The target is a CBS domain-containing protein from Streptomyces, possibly one domain of it.

Target sequence: MTPLRTQLRRTSPDEAATRASDHMTVEVALSVMAADRTGRLLVCDGDDRPTGLVTRAQLAAARAASSYTDRLRLRDVVGAAAPAC

Starting nanobody, numbered sequentially along the chain: QVQLVESGGGSVQAGGSLRLSCAASGVLSGILVLGWFRQAPGKQREFVAAIDTRDGSTYYADSVKGRFTITRDNAKNTMYLQMDSLKPEDTAVYYCNAYKRLSSGRYQEYWGQGTQVTVSS

Co-folded model of the target and the binder:
């Protein structure tokens, strides 16, 4: 009999992402990611509920856009729904 | 072009408190984020706390929320980490970090040399 644990849970230890408040700015998020080897942040709302995942590449792309300001927050990037890699 | 120097580390018993300082010098214009990171032996470096230099917003790792407080004294170009209710798992070398936007439009990170915090049970 094979337990179904792997089907109920797809997270591996290497996929554990640093959790980040959705109020965090892109600038702060990139600074936090300096220590994060996964290159990903799990974005959470004010109730600590995951709302999305952002990558360093997505944040760098957001920062390169002509509409970027240094006040842009993770909630604004997650709401824009960049494609998953 | 930015130099960061940590101080205030030391040994303390569990439940104790320490205050770390990070003095910044050099060309400080363009620093967007100041932060604290830590690394325990054999572990990867992890985020502890950050402060956004524009609006003063603060952010904390889940493991330190409610126990650690990041503050800044702009007149002294110094950032602080107040660490209360310390636990043995807080034992690490603590690094301050500055995230700066250069005039070229490129970004650069600067790291201090680290200060040891040891919490014994």
């Amino acid at each position: 009999m094979t337990p179904l644990r792997t089907q109920l849970r797809r997270t591996s230890p290497d996929e554990a992402a640093t959790r980040a408040s959705d109020h965090m700015t892109v600038e702060v998020a990139l600074s936090v990611m300096a220590a994060d080897r996964t290159g990903r942040l799990l974005v959470c709302d004010g109730d600590d509920r995951p709302t999305g995942l952002v990558t360093r590449a997505q944040l760098a792309a957001a920062r390169a856009a002509s509409s970027y300001t240094d006040r842009l927050r993770l909630r604004d990037v997650v709401g824009a729904a960049a494609p998953a890699c | 072009q930015v130099q960061l120097v940590e101080s205030g580390g030391g040994s303390v018993q569990a439940g104790g408190s320490l205050r770390l300082s990070c003095a910044a010098s050099g060309v400080l214009s363009g620093i967007l984020v100041l932060g604290w990171f830590r690394q325990a032996p054999g572990k990867q470096r992890e985020f502890v706390a950050a402060i956004d230099t524009r609006d003063g917003s603060t952010y904390y790792a889940d493991s330190v929320k409610g126990r650690f407080t990041i503050t800044r004294d702009n007149a002294k170009n110094t950032m602080y980490l107040q660490m209360d209710s310390l636990k043995p798992e807080d034992t690490a070398v603590y690094y301050c970090n500055a995230y700066k936007r250069l005039s070229s439009g490129r970004y650069q990170e600067y790291w201090g040399q680290g200060t040891q915090v040891t919490v014994s049970s």

All structures and outcomes here are computed predictions, and none has been checked by experiment.

The first variant, Y99->F in the binder's CDR3, scores below the starting design. Y99 packs against target S31 and hydrogen-bonds to target R63. Phenylalanine keeps the ring but lacks the hydroxyl, and the variant has no reliable placement on the target, which suggests that the polar group matters here.

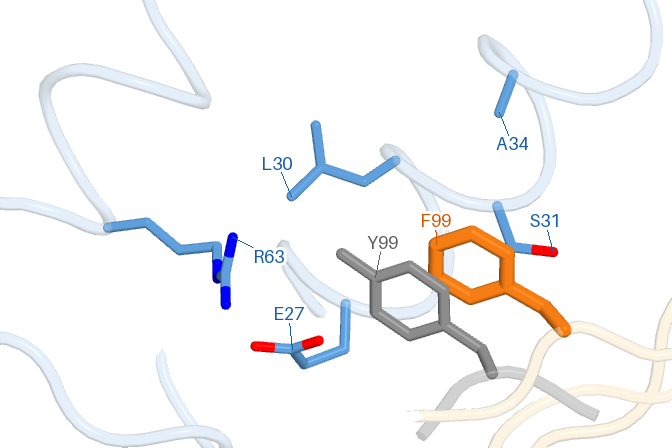
Y99->F near target E27, S31 and R63, with the old side chain in gray, the new one in orange and target residues in blue. Here and below, any dashes link polar atoms that lie close in one sampled model; the text goes by what most predictions agree on, which may be fewer bonds.

Pairing L32->F in CDR1 with D55->E in CDR2 is strongly disfavored by the calculation. In the incumbent, still the starting design, L32 rests on target E27 and D55 forms a salt bridge with target R73. The variant's binding position is uncertain. Either the bulkier ring or the longer acid could be responsible.

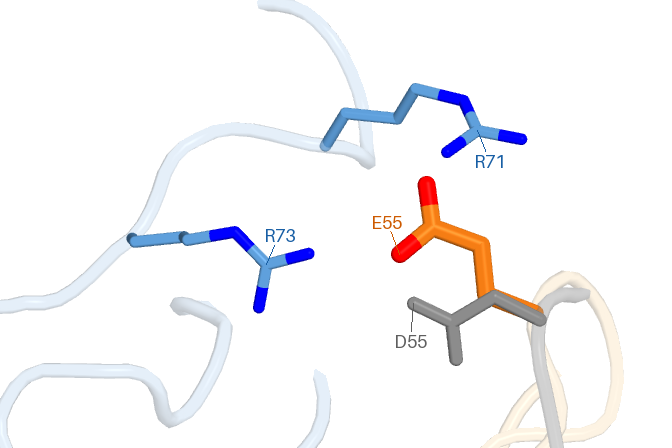
D55->E near target R71 and R73, overlaid on the incumbent's pose.

With L32->V and D52->A in CDR2, the nanobody is expected to be a weaker binder. Both substitutions shorten side chains that lie against a target helix, L32 at E27 and D52 at V28. No clear pose emerges, so lost packing is only a plausible explanation.

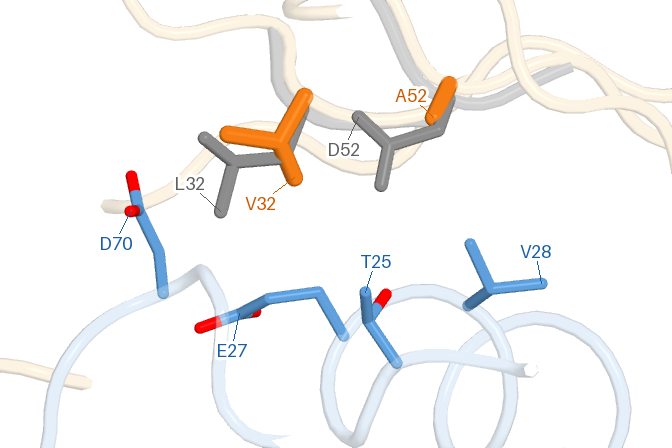
L32->V and D52->A near target E27 and V28, overlaid on the incumbent's pose.

A variant carrying A50->T in CDR2 and N97->W in CDR3 scores far below the incumbent. A50 has no consistent target contact, and N97 only grazes target S31. The enlarged side chains may crowd the binding face, but without a dependable pose the cause stays open.

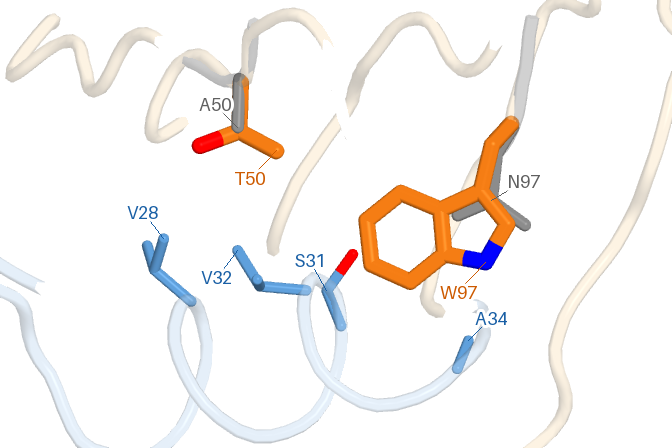
A50->T and N97->W near target V28, S31, V32 and A34, overlaid on the incumbent's pose.

On its own, D52->H is disfavored. It replaces the small acid lying against target V28 with a larger, mostly neutral ring, and the complex becomes poorly defined. The position seems sensitive to size, charge or both.

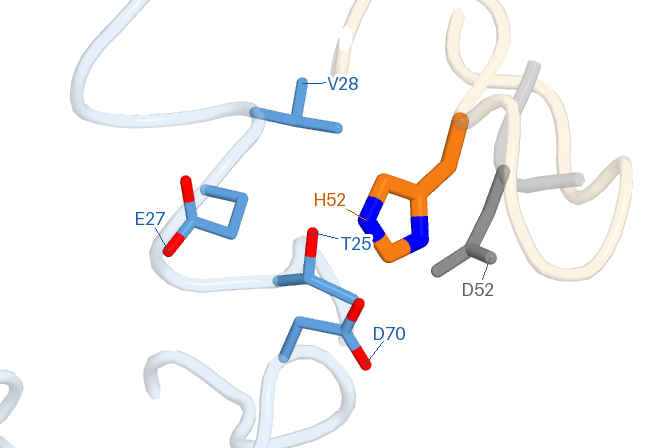
D52->H near target T25, E27, V28 and D70.

The CDR2 pair D52->V and Y59->L scores below the incumbent. Both original residues touch target V28, and Y59 also covers target M24. Aliphatic side chains might seem suited to these greasy neighbors, yet the variant finds no settled pose. Hydrophobicity alone is apparently not enough.

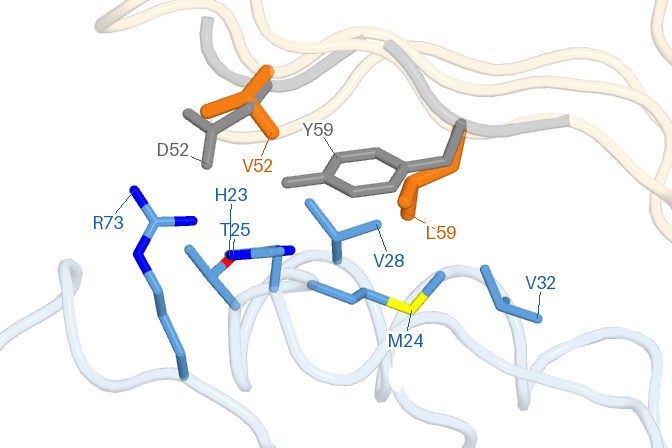
D52->V and Y59->L near target M24 and V28, overlaid on the incumbent's pose.

Combining R101->N and Y107->R in CDR3 is strongly favored by the calculation. R101 has no steady contact, whereas N101 hydrogen-bonds to target R63. Y107 packs against target E27 and R63, while R107 lies along L30 and R63, despite sharing the latter's positive charge.

Contacts also appear elsewhere: binder F37 reaches target A34, binder S57 hydrogen-bonds to target H23, and binder Y59 extends to target S21. The whole nanobody appears better seated, though this variant cannot divide the credit between its substitutions. Both are carried forward in the new incumbent.

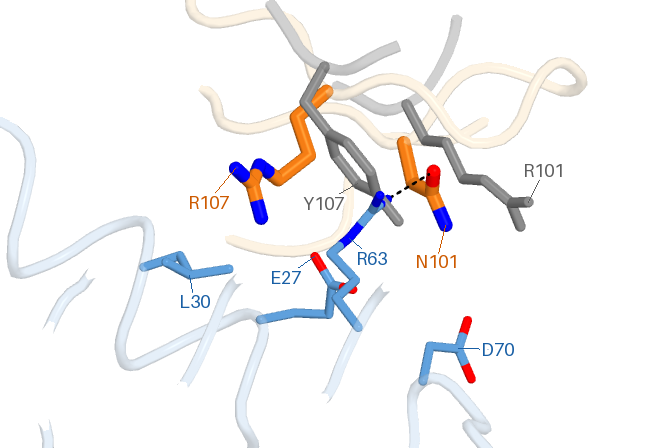
R101->N and Y107->R near target E27, L30 and R63.

Next, Y59->F gives a nanobody expected to bind more weakly. The binder's phenylalanine packs against the same target residues as the tyrosine: S21, H23, M24 and V28. The contacts do not explain the drop, although the only chemical difference is the hydroxyl.

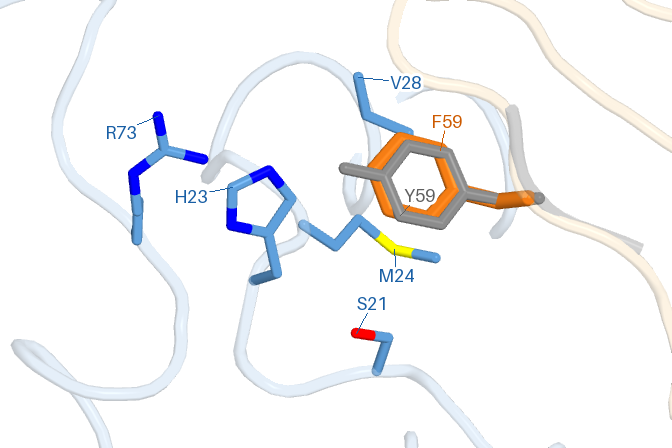
Y59->F near target S21, H23, M24 and V28.

In CDR3, G105->R scores below the incumbent. G105 hydrogen-bonds through its backbone to target R63, while the arginine bonds to the backbone of target A65 instead. The salt bridge between binder D62 and target R19 also disappears, so the new bond may come at the cost of a shifted fit.

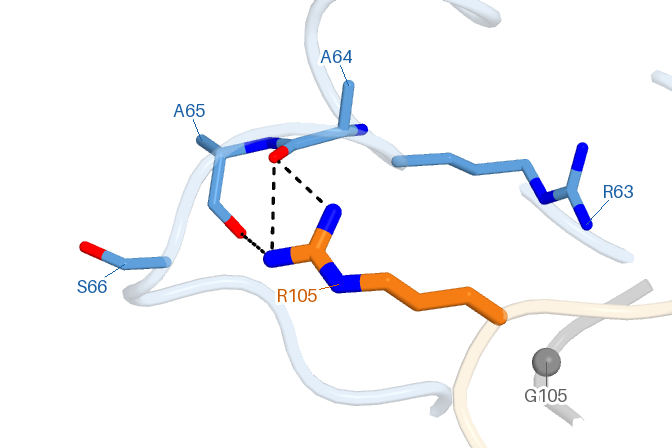
G105->R near target R63, A64, A65 and S66.

The calculation strongly disfavors D52->N together with R54->G in CDR2. D52 sits against target V28. R54 packs on target D70, forms a salt bridge with it and bonds to its backbone, while lying near the like-charged target R71. The variant removes both binder charges and cannot be placed with confidence, leaving the contribution of each substitution unresolved.

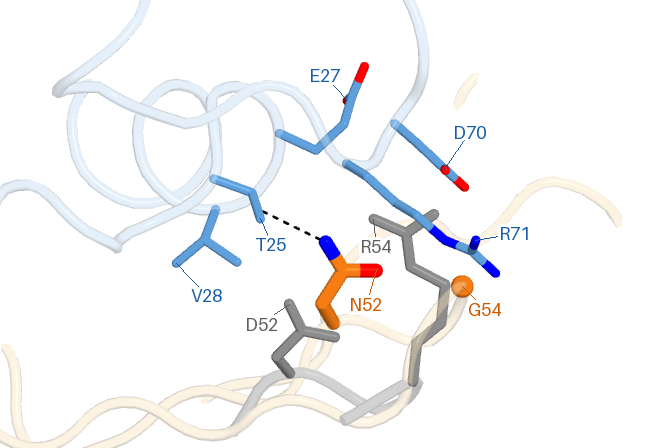
D52->N and R54->G near target V28, D70 and R71.

Introducing L32->H with E109->Y in CDR3 yields a weaker predicted binder. H32 hydrogen-bonds to target E27, where leucine only packs, and also touches target D70. E109 hardly reaches target A34, whereas Y109 packs on L30 and A34 and bonds to the L30 backbone.

Binder R54 and N101 gain hydrogen bonds to target T25 and E27, respectively. However, binder D55 loses target R73, S57 loses H23, and R107 no longer packs on R63. The new contacts apparently fail to make up for those displaced.

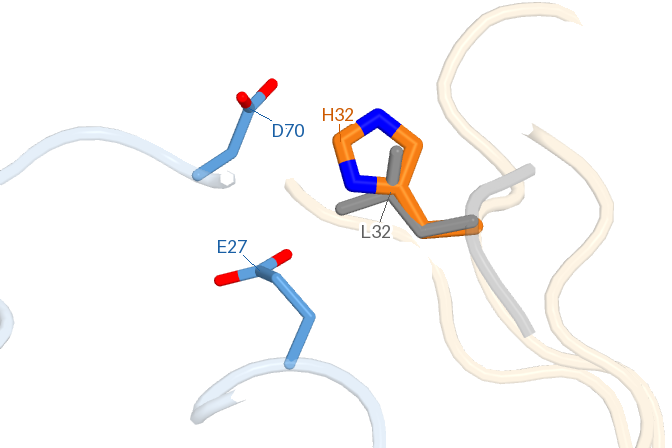
L32->H near target E27 and D70.

D52->N combined with Y59->N scores far below the incumbent, and no trustworthy pose is found. The binder loses the charge beside target V28 and the ring spanning target S21, H23, M24 and V28. Asparagine probably cannot cover that patch, but D52->N is common to this variant and the earlier pairing with R54->G, so it may also contribute.

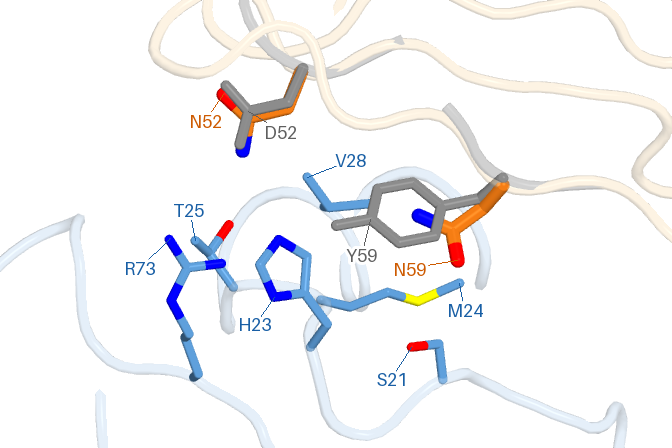
D52->N and Y59->N near target S21, H23, M24 and V28, overlaid on the incumbent's pose.

The substitution G105->W is disfavored. The binder's backbone hydrogen bond to target R63 gives way to a glancing contact, so the large ring adds bulk with little packing in return.

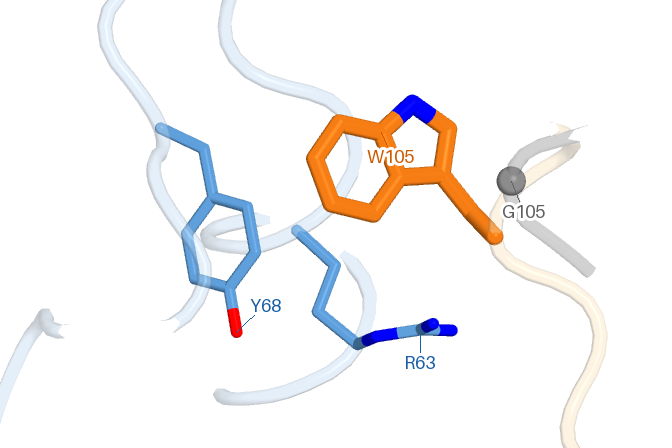
G105->W near target R63 and Y68.

With G105->D, the design scores about level with the incumbent, which stays in place. Aspartate also loses the backbone bond and only brushes target R63, so that bond alone cannot explain the arginine and tryptophan results. A small side chain may simply fit better, or its negative charge may compensate near R63.

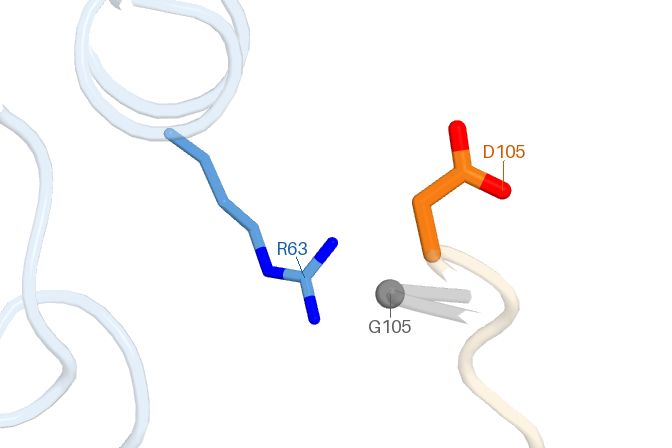
G105->D near target R63.

Y99->S is favored by the calculation. In the incumbent, Y99 hydrogen-bonds to target E27 and packs on E27 and S31, whereas serine hydrogen-bonds directly to S31. Binder V33 now packs on target E27, binder R107 bonds to the E27 backbone, and binder L32 reaches target D70.

Removing the ring plausibly lets its neighbors close in on the helix. Alongside Y99->F, tried in an earlier background, this suggests that a hydroxyl is more useful here than a ring. S99 is kept in the new incumbent.

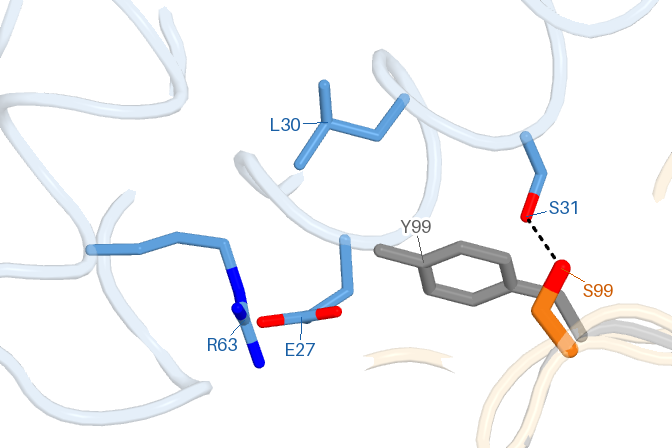
Y99->S near target E27, S31 and R63.

The variant with L28->I in CDR1 and R54->G is expected to be a stronger binder. Neither residue at binder position 28 makes steady target contact. Glycine gives up the salt bridge from R54 to target D70, but also removes a positive charge near target R71, which now forms a salt bridge with binder D52.

That exchange is a likely source of the gain, although an indirect effect of I28 cannot be excluded. It may also explain why R54->G fares differently alongside D52->N, which cannot form the new bridge. Both substitutions join the incumbent.

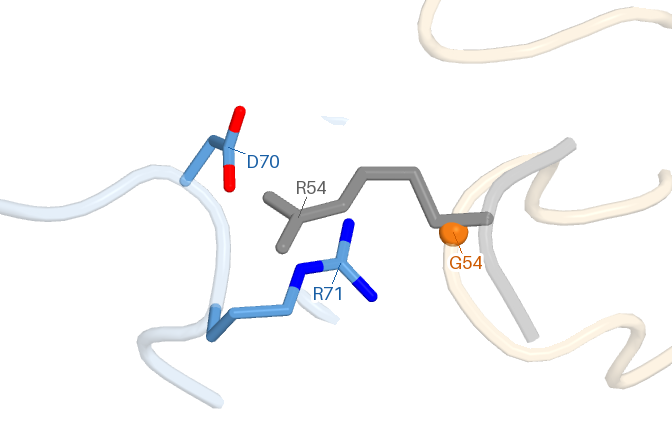
R54->G near target D70 and R71.

Reverting with N101->R makes little difference to the predicted outcome, and N101 is retained. Its hydrogen bond to target R63 is replaced by a close approach of like charges. Meanwhile, binder R107 switches its bond from the backbone of target E27 to that of L30, and its charge moves away from R63. This suggests that Y107->R supplied much of the earlier paired gain, though the background has since changed.

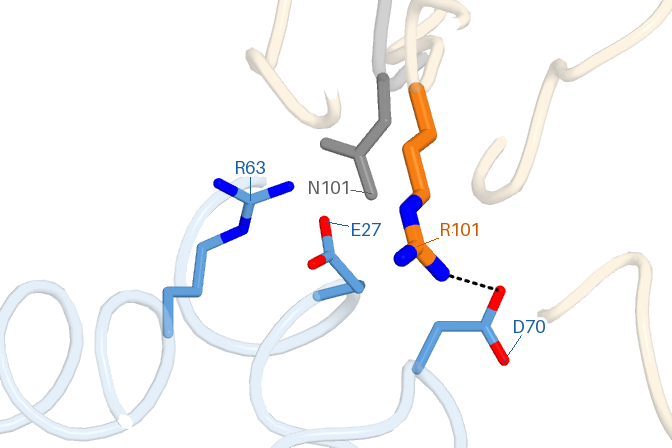
N101->R near target E27, R63 and D70.

The best design overall carries L28->I, R54->G, Y99->S, R101->N and Y107->R. It scores far above the start and has a confidently predicted interface.

Final sequence: QVQLVESGGGSVQAGGSLRLSCAASGVISGILVLGWFRQAPGKQREFVAAIDTGDGSTYYADSVKGRFTITRDNAKNTMYLQMDSLKPEDTAVYYCNASKNLSSGRRQEYWGQGTQVTVSS

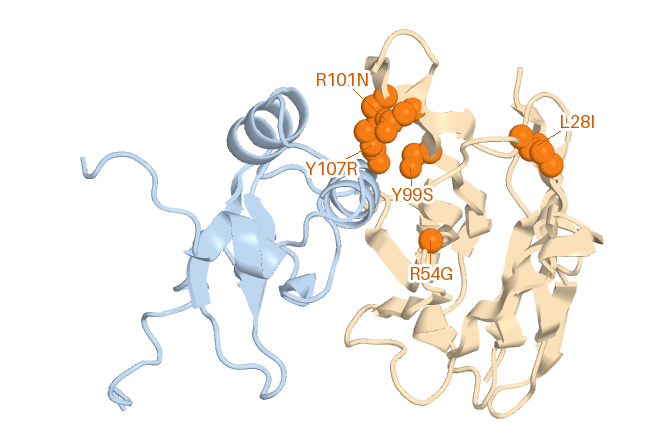
The final complex, with the target in pale blue, the binder in pale orange and side chains that differ from the start as orange spheres.

The predictions favor a binder that fits closely over the target helix from E27 to A35. Hydrophobic binder residues supply much of the packing: L32 against E27, V33 against E27, V28 and S31, F47 against V32, F37 against A34 and A35, and W111 against A34. In CDR3, the favored combination is a small hydroxyl side chain at 99 for target S31 and an arginine at 107, which packs on L30 and pairs with E27. Binder position 101 accepts asparagine or arginine.

Around the helix, the favored design answers target arginines with aspartates: binder D52 meets R71, D55 meets R73 and D62 meets R19. Glycine at binder position 54 appears to open the way for the D52 bridge. Tyrosine is preferred at 59, over the target patch from S21 to V28, with binder S57 bonding to target H23 and framework Q44 to target R37.

The calculations argue against replacing D52 or Y59, placing phenylalanine at 99, or putting a large side chain at 105. Changes to L32 and added bulk at 50 and 97 also fare poorly, though only tested in pairs. New contacts are best judged by whether the existing salt bridges and packing survive them.